Changing a nanobody against a Bacteroidota CoA-binding protein, one variant at a time

The target here is a CoA-binding protein from Bacteroidota (possibly one domain of a longer chain), and the binder is a nanobody of 120 residues. Everything below, structures and outcomes alike, is computed: these are in silico predictions of binding, read from how a model scored the interface, and nothing was measured in a lab. Numbering simply counts along each chain as shown, so don't expect the usual antibody numbers.

Target sequence: MKSTLVFGASLKPHRISHQVVKKLRSRQINTSAFGVEEGHIDGVQVITNLNNLQSVHTISLYISPPNQPEYFDQILSLNPNRVIFNPGTENPEFYKLLRAKDIEVEIACTLTMLALDLY
Starting nanobody: QVQLQESGGGLVQAGGSLRLSCAASGSFVDNLDMGWYRQAPGKEREQVAGILISGSTFYADSVKGRFTISRDNDTVYLQMNSLKPEDTAVYYCAAVYYDEDDPSKSKGYWGQGTQVTVSS

Computed backbone of the complex, before any changes:
Amino acid sequence: MKSTLVFGASLKPHRISHQVVKKLRSRQINTSAFGVEEGHIDGVQVITNLNNLQSVHTISLYISPPNQPEYFDQILSLNPNRVIFNPGTENPEFYKLLRAKDIEVEIACTLTMLALDLY
Amino acid sequence: QVQLQESGGGLVQAGGSLRLSCAASGSFVDNLDMGWYRQAPGKEREQVAGILISGSTFYADSVKGRFTISRDNDTVYLQMNSLKPEDTAVYYCAAVYYDEDDPSKSKGYWGQGTQVTVSS
Repeated sequence: MKSTLVFGASLKPHRISHQVVKKLRSRQINTSAFGVEEGHIDGVQVITNLNNLQSVHTISLYISPPNQPEYFDQILSLNPNRVIFNPGTENPEFYKLLRAKDIEVEIACTLTMLALDLY
Repeated sequence: QVQLQESGGGLVQAGGSLRLSCAASGSFVDNLDMGWYRQAPGKEREQVAGILISGSTFYADSVKGRFTISRDNDTVYLQMNSLKPEDTAVYYCAAVYYDEDDPSKSKGYWGQGTQVTVSS
């Protein structure tokens, strides 16, 4: 299974990053969530501090490009197999950093991948 | 349920054009995000273009400026211009229904695919 960190998870039910957490859990994928506000989404804790996160296979990004640089080192240190850049998060400079460490860059909508069994 | 029927594939010389069509029928046809994917031999299936219910569009970097996705009601089109041999693949129409109230009800659907072959 491809354990997944939803990076930029929202507690607001209509936000895409909220729905992604719920969809990942409905597929029985081991799911972690990081966001700006602490809480829970269907039993998944949304944390606001990346300390103590265990490595994950996939990071699904919901952070806009201007907000990404402060997290480059932390995301690289988690050493995922892939990072998915969802619509509005595309950042070629970050692709370069990830690819230099042999981390796969996928430019895709995570909900679409899950719905189409492409995850 | 949703059924998707592709058409318009074929053989074309490099630099040429093709227009793919995908007709959707069944339940929820006016509430689908739709798009085109392609799969070349020995490669993973990749998204080429998408069009949301809102009308917003998405394109893979490899096709930007050459391909155009559009929708007319329950039919989605992919206009492919300036075709290159590396565009050779089976092209699949895809549709996704997102249930805002219950994400587990979200469903994706695939067409059977249409072959596009671009000769050099």

In the starting model, the nanobody's third loop (CDR3) lay along the target's stretch from Leu111 to Leu118, which is largely nonpolar. Binder Ala94 and Val96 both packed on target Leu116, with Val96 also against Ala115. Binder Tyr98 packed on target Leu111 and hydrogen-bonded to Thr112. Further along the loop, the backbone of binder Ser106 hydrogen-bonded to target Lys23, and binder Gly108 paired backbone to backbone with target Ala115. Two framework residues, Tyr37 and Trp110, covered target Leu116 and Leu118. One awkward spot was binder Glu44, which sat near target Glu104, a like charge.

Each variant below was built on the best design so far, which I'll call the parent sequence.

1. The first variant was A94M/G108D, both in CDR3. In the parent sequence, Ala94 packed on target Leu116, and Gly108 made the backbone pairing with target Ala115. The A94M/G108D change seems, by prediction, to hurt, and by a large margin. The model found no reliable placement for the variant, so there were no new contacts to read. A likely reason is that aspartate put a charge and extra bulk where a bare glycine had lain against the target, though the pair can't be separated. The parent sequence stayed as it was.

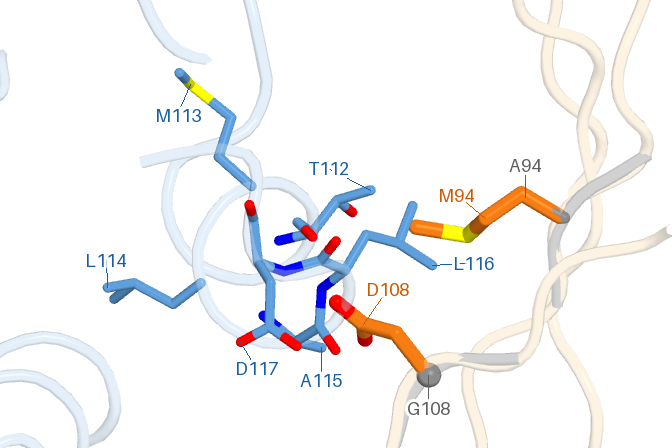
A94M/G108D laid onto the parent's pose, with old side chains in gray, new ones in orange and target residues, including Ala115 and Leu116, in blue. These views use one predicted model apiece and draw its polar contacts as dashes; a bond that most other predictions lack is treated as absent in the text.

2. Next came Y98S, a single mutation in CDR3. Tyr98 had packed on target Leu111 and hydrogen-bonded to Thr112. The predicted affinity of the Y98S variant, set against the parent sequence, came out about even. Ser98 held no steady contact with the target, while binder Asp61, away in the framework, now packed on target Tyr95. That gain may have offset the loss; at the least, the tyrosine's contacts didn't look essential in this context. With no improvement, Tyr98 was kept.

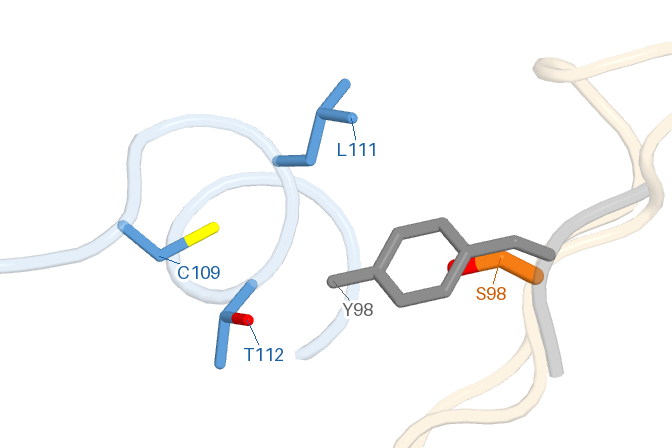
Y98S in close-up, with target Cys109, Leu111 and Thr112.

3. V96F swapped one nonpolar CDR3 side chain for a larger one. Val96 had packed on target Ala115 and Leu116. Variant V96F behaved as a badly compromised binder in the model. The complex could no longer be placed with any confidence. Since phenylalanine is just as water-shy as valine, size is the likelier problem: the space facing Ala115 may simply be too tight for a ring. Val96 remained.

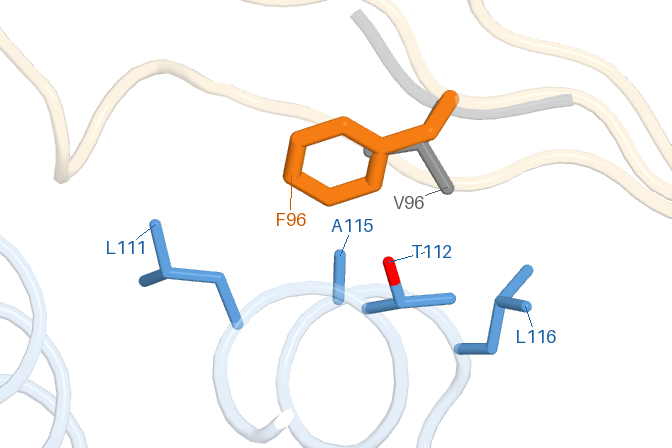
V96F laid onto the parent's pose, beside target Leu111, Thr112, Ala115 and Leu116.

4. S106G/G108I altered two nearby CDR3 positions. Ser106 had used its backbone to hydrogen-bond to target Lys23, and Gly108 its backbone to pair with target Ala115. The predicted verdict on S106G/G108I was strongly reduced binding. Again the model offered no dependable arrangement. Isoleucine is bulky and could have kept the loop from lying close to Ala115, but S106G came along with it, so the blame can't be assigned. Neither mutation was carried forward.

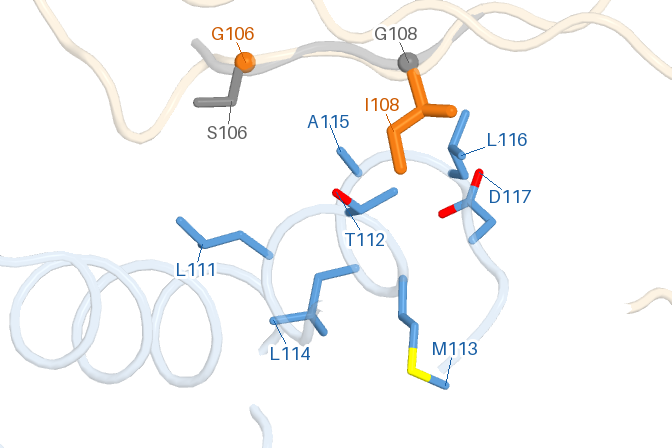
S106G/G108I laid onto the parent's pose, with target residues from Leu111 to Asp117.

5. Y98R/S106Y put a long, charged side chain at one CDR3 position and an aromatic one at another. The parent's Tyr98 packed on target Leu111 and hydrogen-bonded to Thr112; Ser106 contributed its backbone bond to Lys23. The binder was changed by Y98R/S106Y, and what followed for predicted binding was severe impairment. Yet this variant did have readable contacts. Arg98 only grazed target Ile16 and Gln19, while Tyr106 kept the backbone bond to Lys23, added a hydrogen bond to Gln19 and packed on Leu111. On paper Tyr106 looked busy, so the contacts don't explain the size of the drop. The parent sequence was unchanged.

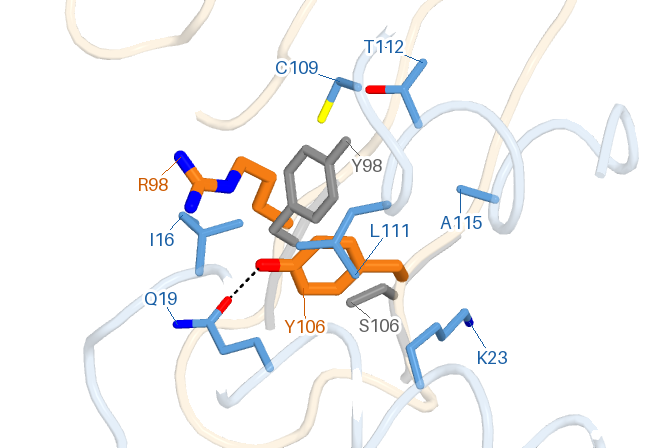
Y98R/S106Y in close-up, with target Ile16, Gln19, Lys23, Leu111 and Thr112 among the residues drawn.

6. Y98G/S106P revisited the same two positions, and so the same contacts: Tyr98 with target Leu111 and Thr112, Ser106 with Lys23. The Y98G/S106P change seems, in the model, to hurt badly. No trustworthy binding arrangement came out. Glycine is flexible and proline rigid, so the pair may have upset the shape of the loop, but nothing here says which of them mattered more. Both original residues stayed.

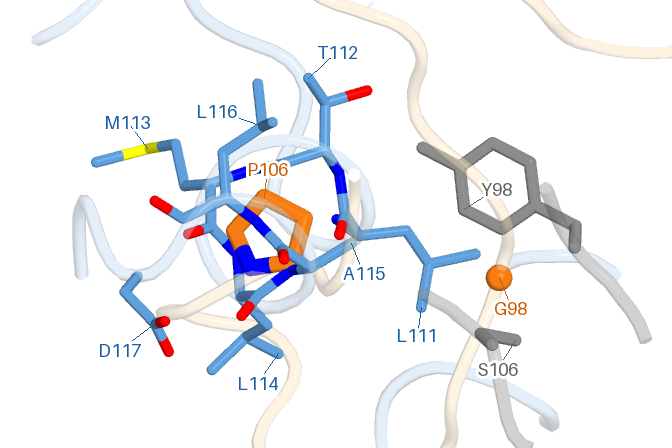
Y98G/S106P laid onto the parent's pose, with target residues from Leu111 to Asp117.

7. A94F/S104T made two CDR3 side chains larger. Ala94 had packed on target Leu116, and Ser104 had made only slight contact with Lys23. The predicted affinity of the A94F/S104T variant, set against the parent sequence, came out clearly ahead. Phe94 now packed on target Thr112 as well as Leu116. Thr104 packed on Lys22, Lys23 and Ser26, and its backbone hydrogen-bonded to Lys23. Binder Tyr37 gave up its contact with Leu116. The broader nonpolar surface of phenylalanine probably suits Leu116, but the two mutations arrived together and share the credit. Both joined the parent sequence.

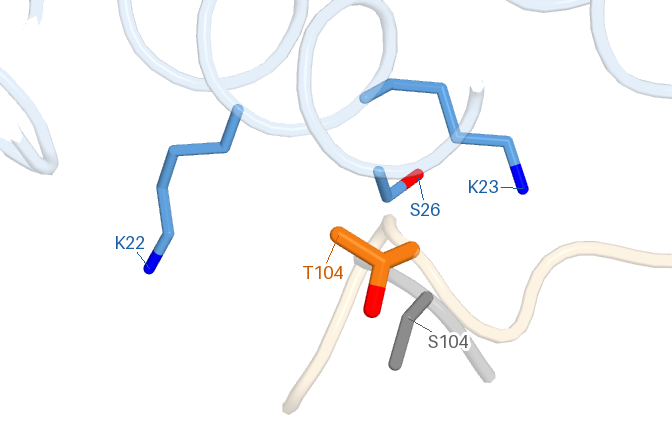
S104T, from the A94F/S104T variant, in close-up with target Lys22, Lys23 and Ser26.

8. L52G/Y59N moved to the second loop, CDR2. Leu52 had lightly touched target Pro87, and Tyr59 had done the same with Ile107. Variant L52G/Y59N behaved as a heavily compromised binder by prediction. The model couldn't settle the complex anywhere convincing. Those two light contacts seem too small to account for such a fall; added flexibility from glycine is one possibility, but the contacts leave it open. Leu52 and Tyr59 were retained.

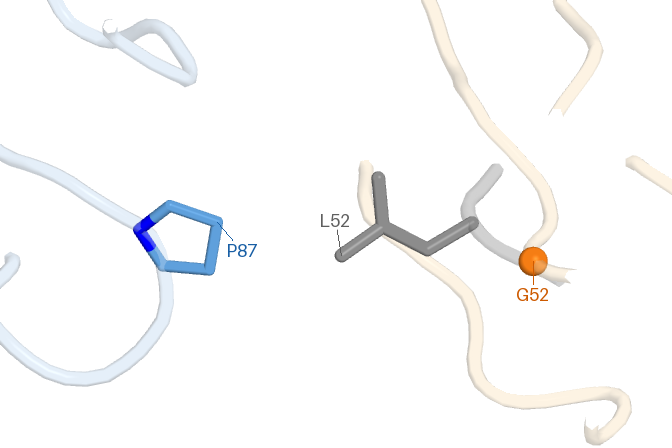
L52G, from the L52G/Y59N variant, in close-up with target Pro87.

9. G108F tested the glycine position by itself. In the model on file, Gly108 paired through its backbone with the backbone of target Ala115. The predicted verdict on G108F was sharply reduced binding. The result had no well-defined interface. With no partner mutation to share the blame, the large ring itself was the likely trouble, taking up room where the backbones had met. Gly108 was kept.

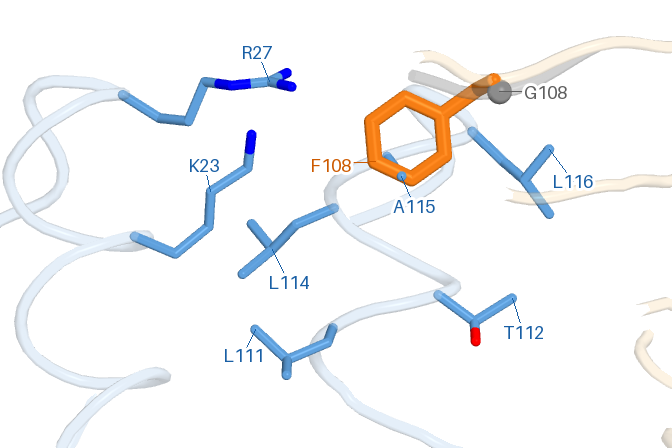
G108F laid onto the parent's pose, with target Lys23, Arg27, Ala115 and Leu116 among the residues drawn.

10. D33K/F58L paired a charge reversal in CDR1 with a change in CDR2. Asp33 had been in marginal contact with target Thr112, whereas Phe58 packed on Pro87, Ala108 and Cys109. The binder was changed by D33K/F58L, and what followed for predicted binding was a large impairment. No confident complex emerged. Leucine is nonpolar but lacks a ring to lay against Pro87, which may have cost something; the lysine could equally be at fault. The parent sequence kept Asp33 and Phe58.

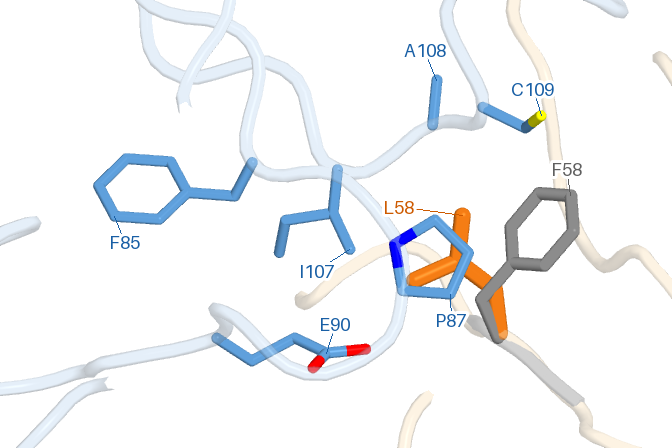
F58L, from the D33K/F58L variant, laid onto the parent's pose near target Pro87, Ala108 and Cys109.

11. F58Y returned to that CDR2 position alone, where Phe58 packed on target Pro87, Ala108 and Cys109. The F58Y change seems, by prediction, to help, and plainly so. Tyr58 packed on the same three residues, and neighboring binder Gln47 now packed on Ala108 too. Keeping the aromatic ring fits the result, and the extra hydroxyl is evidently tolerated, but no new hydrogen bond was seen for it, so the source of the gain isn't obvious. Tyr58 entered the parent sequence.

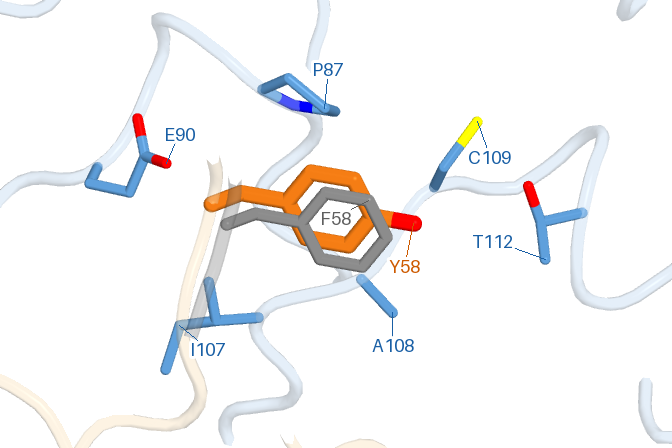
F58Y in close-up, with target Pro87, Ala108 and Cys109 among the residues drawn.

12. F94R/S106T changed the Phe94 adopted earlier, which packed on target Thr112 and Leu116, along with Ser106, which by now only brushed Lys23. The predicted affinity of the F94R/S106T variant, set against the parent sequence, came out far behind. The model lost its hold on the binding arrangement. Arginine is charged and a poor match for the nonpolar Leu116, which makes it the natural suspect, although S106T wasn't tested separately. Phe94 and Ser106 stayed.

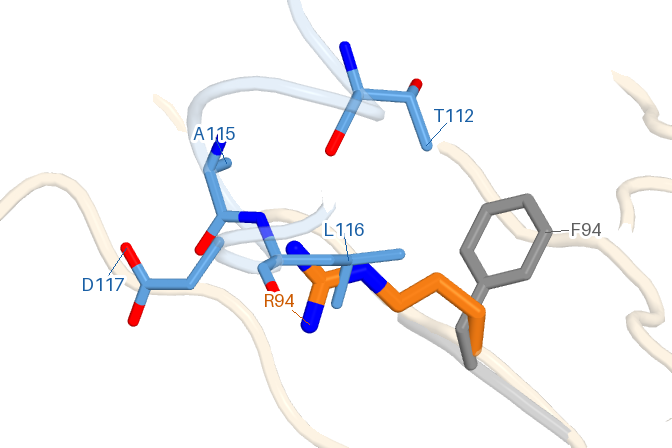
F94R, from the F94R/S106T variant, laid onto the parent's pose with target Thr112, Ala115, Leu116 and Asp117.

13. Y58M/V96Y touched both CDR2 and CDR3. Tyr58 packed on target Pro87, Ala108 and Cys109; Val96 packed on Thr112, Ala115 and Leu116. Variant Y58M/V96Y behaved as a severely compromised binder in the prediction. There was no interface to interpret with confidence. Tyrosine at 96 is bulky, much like the phenylalanine that failed there alone, so crowding is a fair guess; losing the ring at 58 may have added to it. Neither mutation was kept.

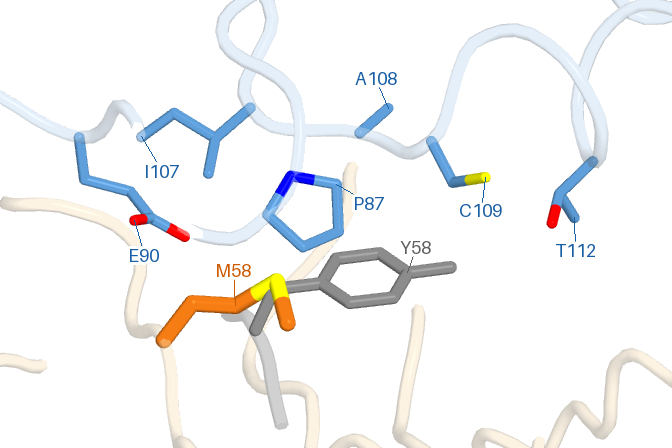
Y58M, from the Y58M/V96Y variant, in close-up with target Pro87, Ala108 and Cys109 among the residues drawn.

14. G108R was another single test of the glycine, which in this parent sequence lightly touched target Ala115 and Leu116. The predicted verdict on G108R was greatly reduced binding. The model again gave no arrangement worth trusting. Arginine is both long and charged, and either trait could have spoiled a close approach to these small and nonpolar residues. Gly108 survived once more.

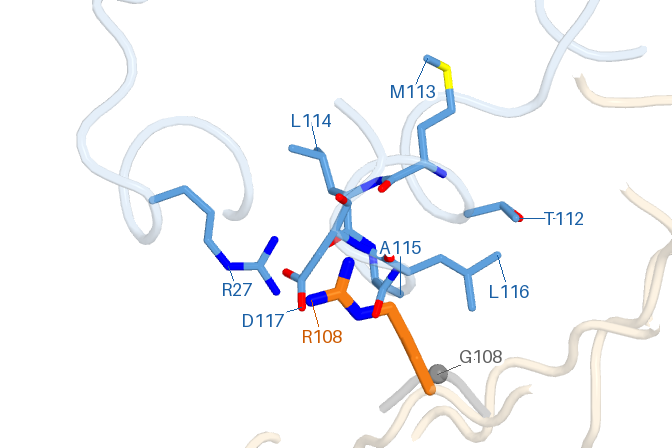
G108R laid onto the parent's pose, with target Arg27, Ala115 and Leu116 among the residues drawn.

15. F94M/G108S was a milder-looking pair. Phe94 packed on target Thr112 and Leu116, and Gly108 rested lightly on Ala115 and Leu116. The binder was changed by F94M/G108S, and what followed for predicted binding was marked impairment. The complex had no clear placement. Methionine is nonpolar but not aromatic, and serine is small but still larger than glycine; either difference might matter, and this variant can't tell you which. The parent sequence held.

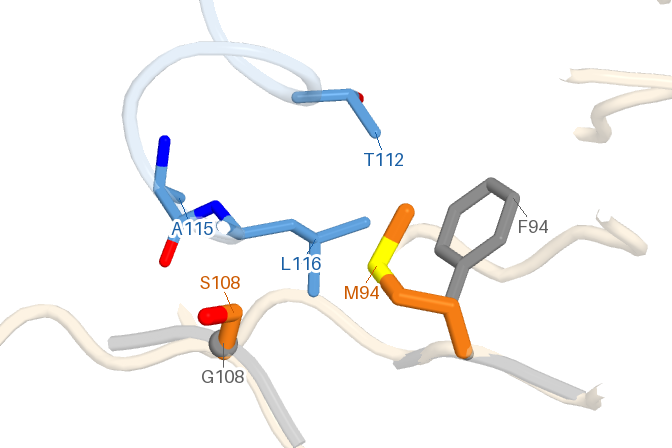
F94M/G108S laid onto the parent's pose, with target Thr112, Ala115 and Leu116.

16. Y98F/P103L worked on CDR3. Tyr98 packed on target Leu111, with its side chain hydrogen-bonded to Thr112, including that residue's backbone. Pro103 made a backbone hydrogen bond to Lys23. The Y98F/P103L change seems, in the model, to help, by a clear margin. Phe98 kept the packing on Leu111 but gave up the bonds to Thr112. Leu103 packed on Gln19 and Leu111, and its backbone now hydrogen-bonded to Gln19; Thr104 again packed on Lys22 and Lys23. More nonpolar surface around Leu111 is the probable benefit, shared between two mutations that weren't separated. Both were carried forward.

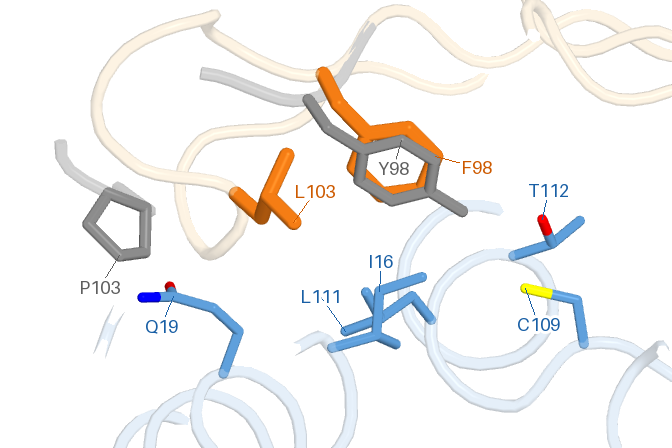
Y98F/P103L in close-up, with target Ile16, Gln19, Cys109, Leu111 and Thr112.

That last variant was the best overall, predicted to bind far better than the starting design. It carries F58Y, A94F, Y98F, P103L and S104T.

Final nanobody: QVQLQESGGGLVQAGGSLRLSCAASGSFVDNLDMGWYRQAPGKEREQVAGILISGSTYYADSVKGRFTISRDNDTVYLQMNSLKPEDTAVYYCFAVYFDEDDLTKSKGYWGQGTQVTVSS

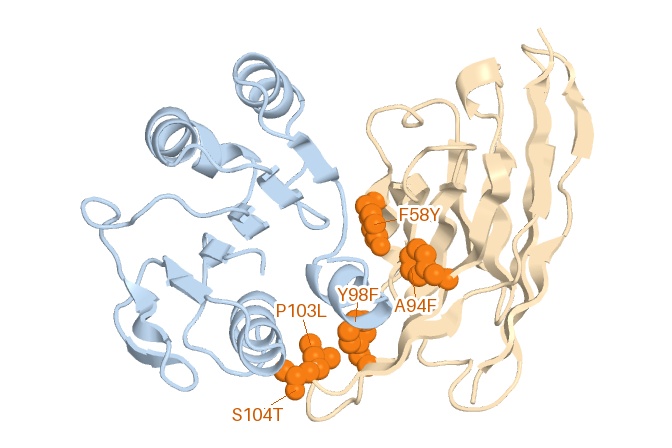
The whole final complex, target in pale blue and binder in pale orange, with the side chains that differ from the start shown as orange spheres.

So what does this target want from a binder? The predictions favor a nonpolar CDR3 laid along target Leu111 to Leu118. At binder position 94, phenylalanine over Leu116 and Thr112 did well, while methionine and arginine appeared only in losing pairs. At 96, keep valine: phenylalanine failed alone, and tyrosine failed in a pair. At 108, keep glycine. Phenylalanine and arginine each failed there alone, and aspartate, isoleucine and serine failed in company, so leave that spot free of side chains.

Around target Leu111 and Gln19, the favored pair is Phe98 with Leu103. Position 98 looks forgiving, since serine broke even, but arginine and glycine there came only with losses. Thr104 suits the stretch by Lys22 and Lys23, though its own share of the gain is unknown. Every change at Ser106 was part of a losing pair, so leaving it alone is caution, not proof.

In CDR2, an aromatic residue at 58 suits target Pro87, Ala108 and Cys109, with tyrosine preferred over phenylalanine. Keep Leu52 and Tyr59 too, as losing both together was costly. From the framework, Tyr37 and Trp110 cover the Leu116 and Leu118 end, and in the final model Asp61 packs on target Tyr95 and forms a salt bridge with Arg99, so an acidic side chain fits there. Above all, avoid bulk where the loop runs close to Ala115, and be wary of charge against the leucines.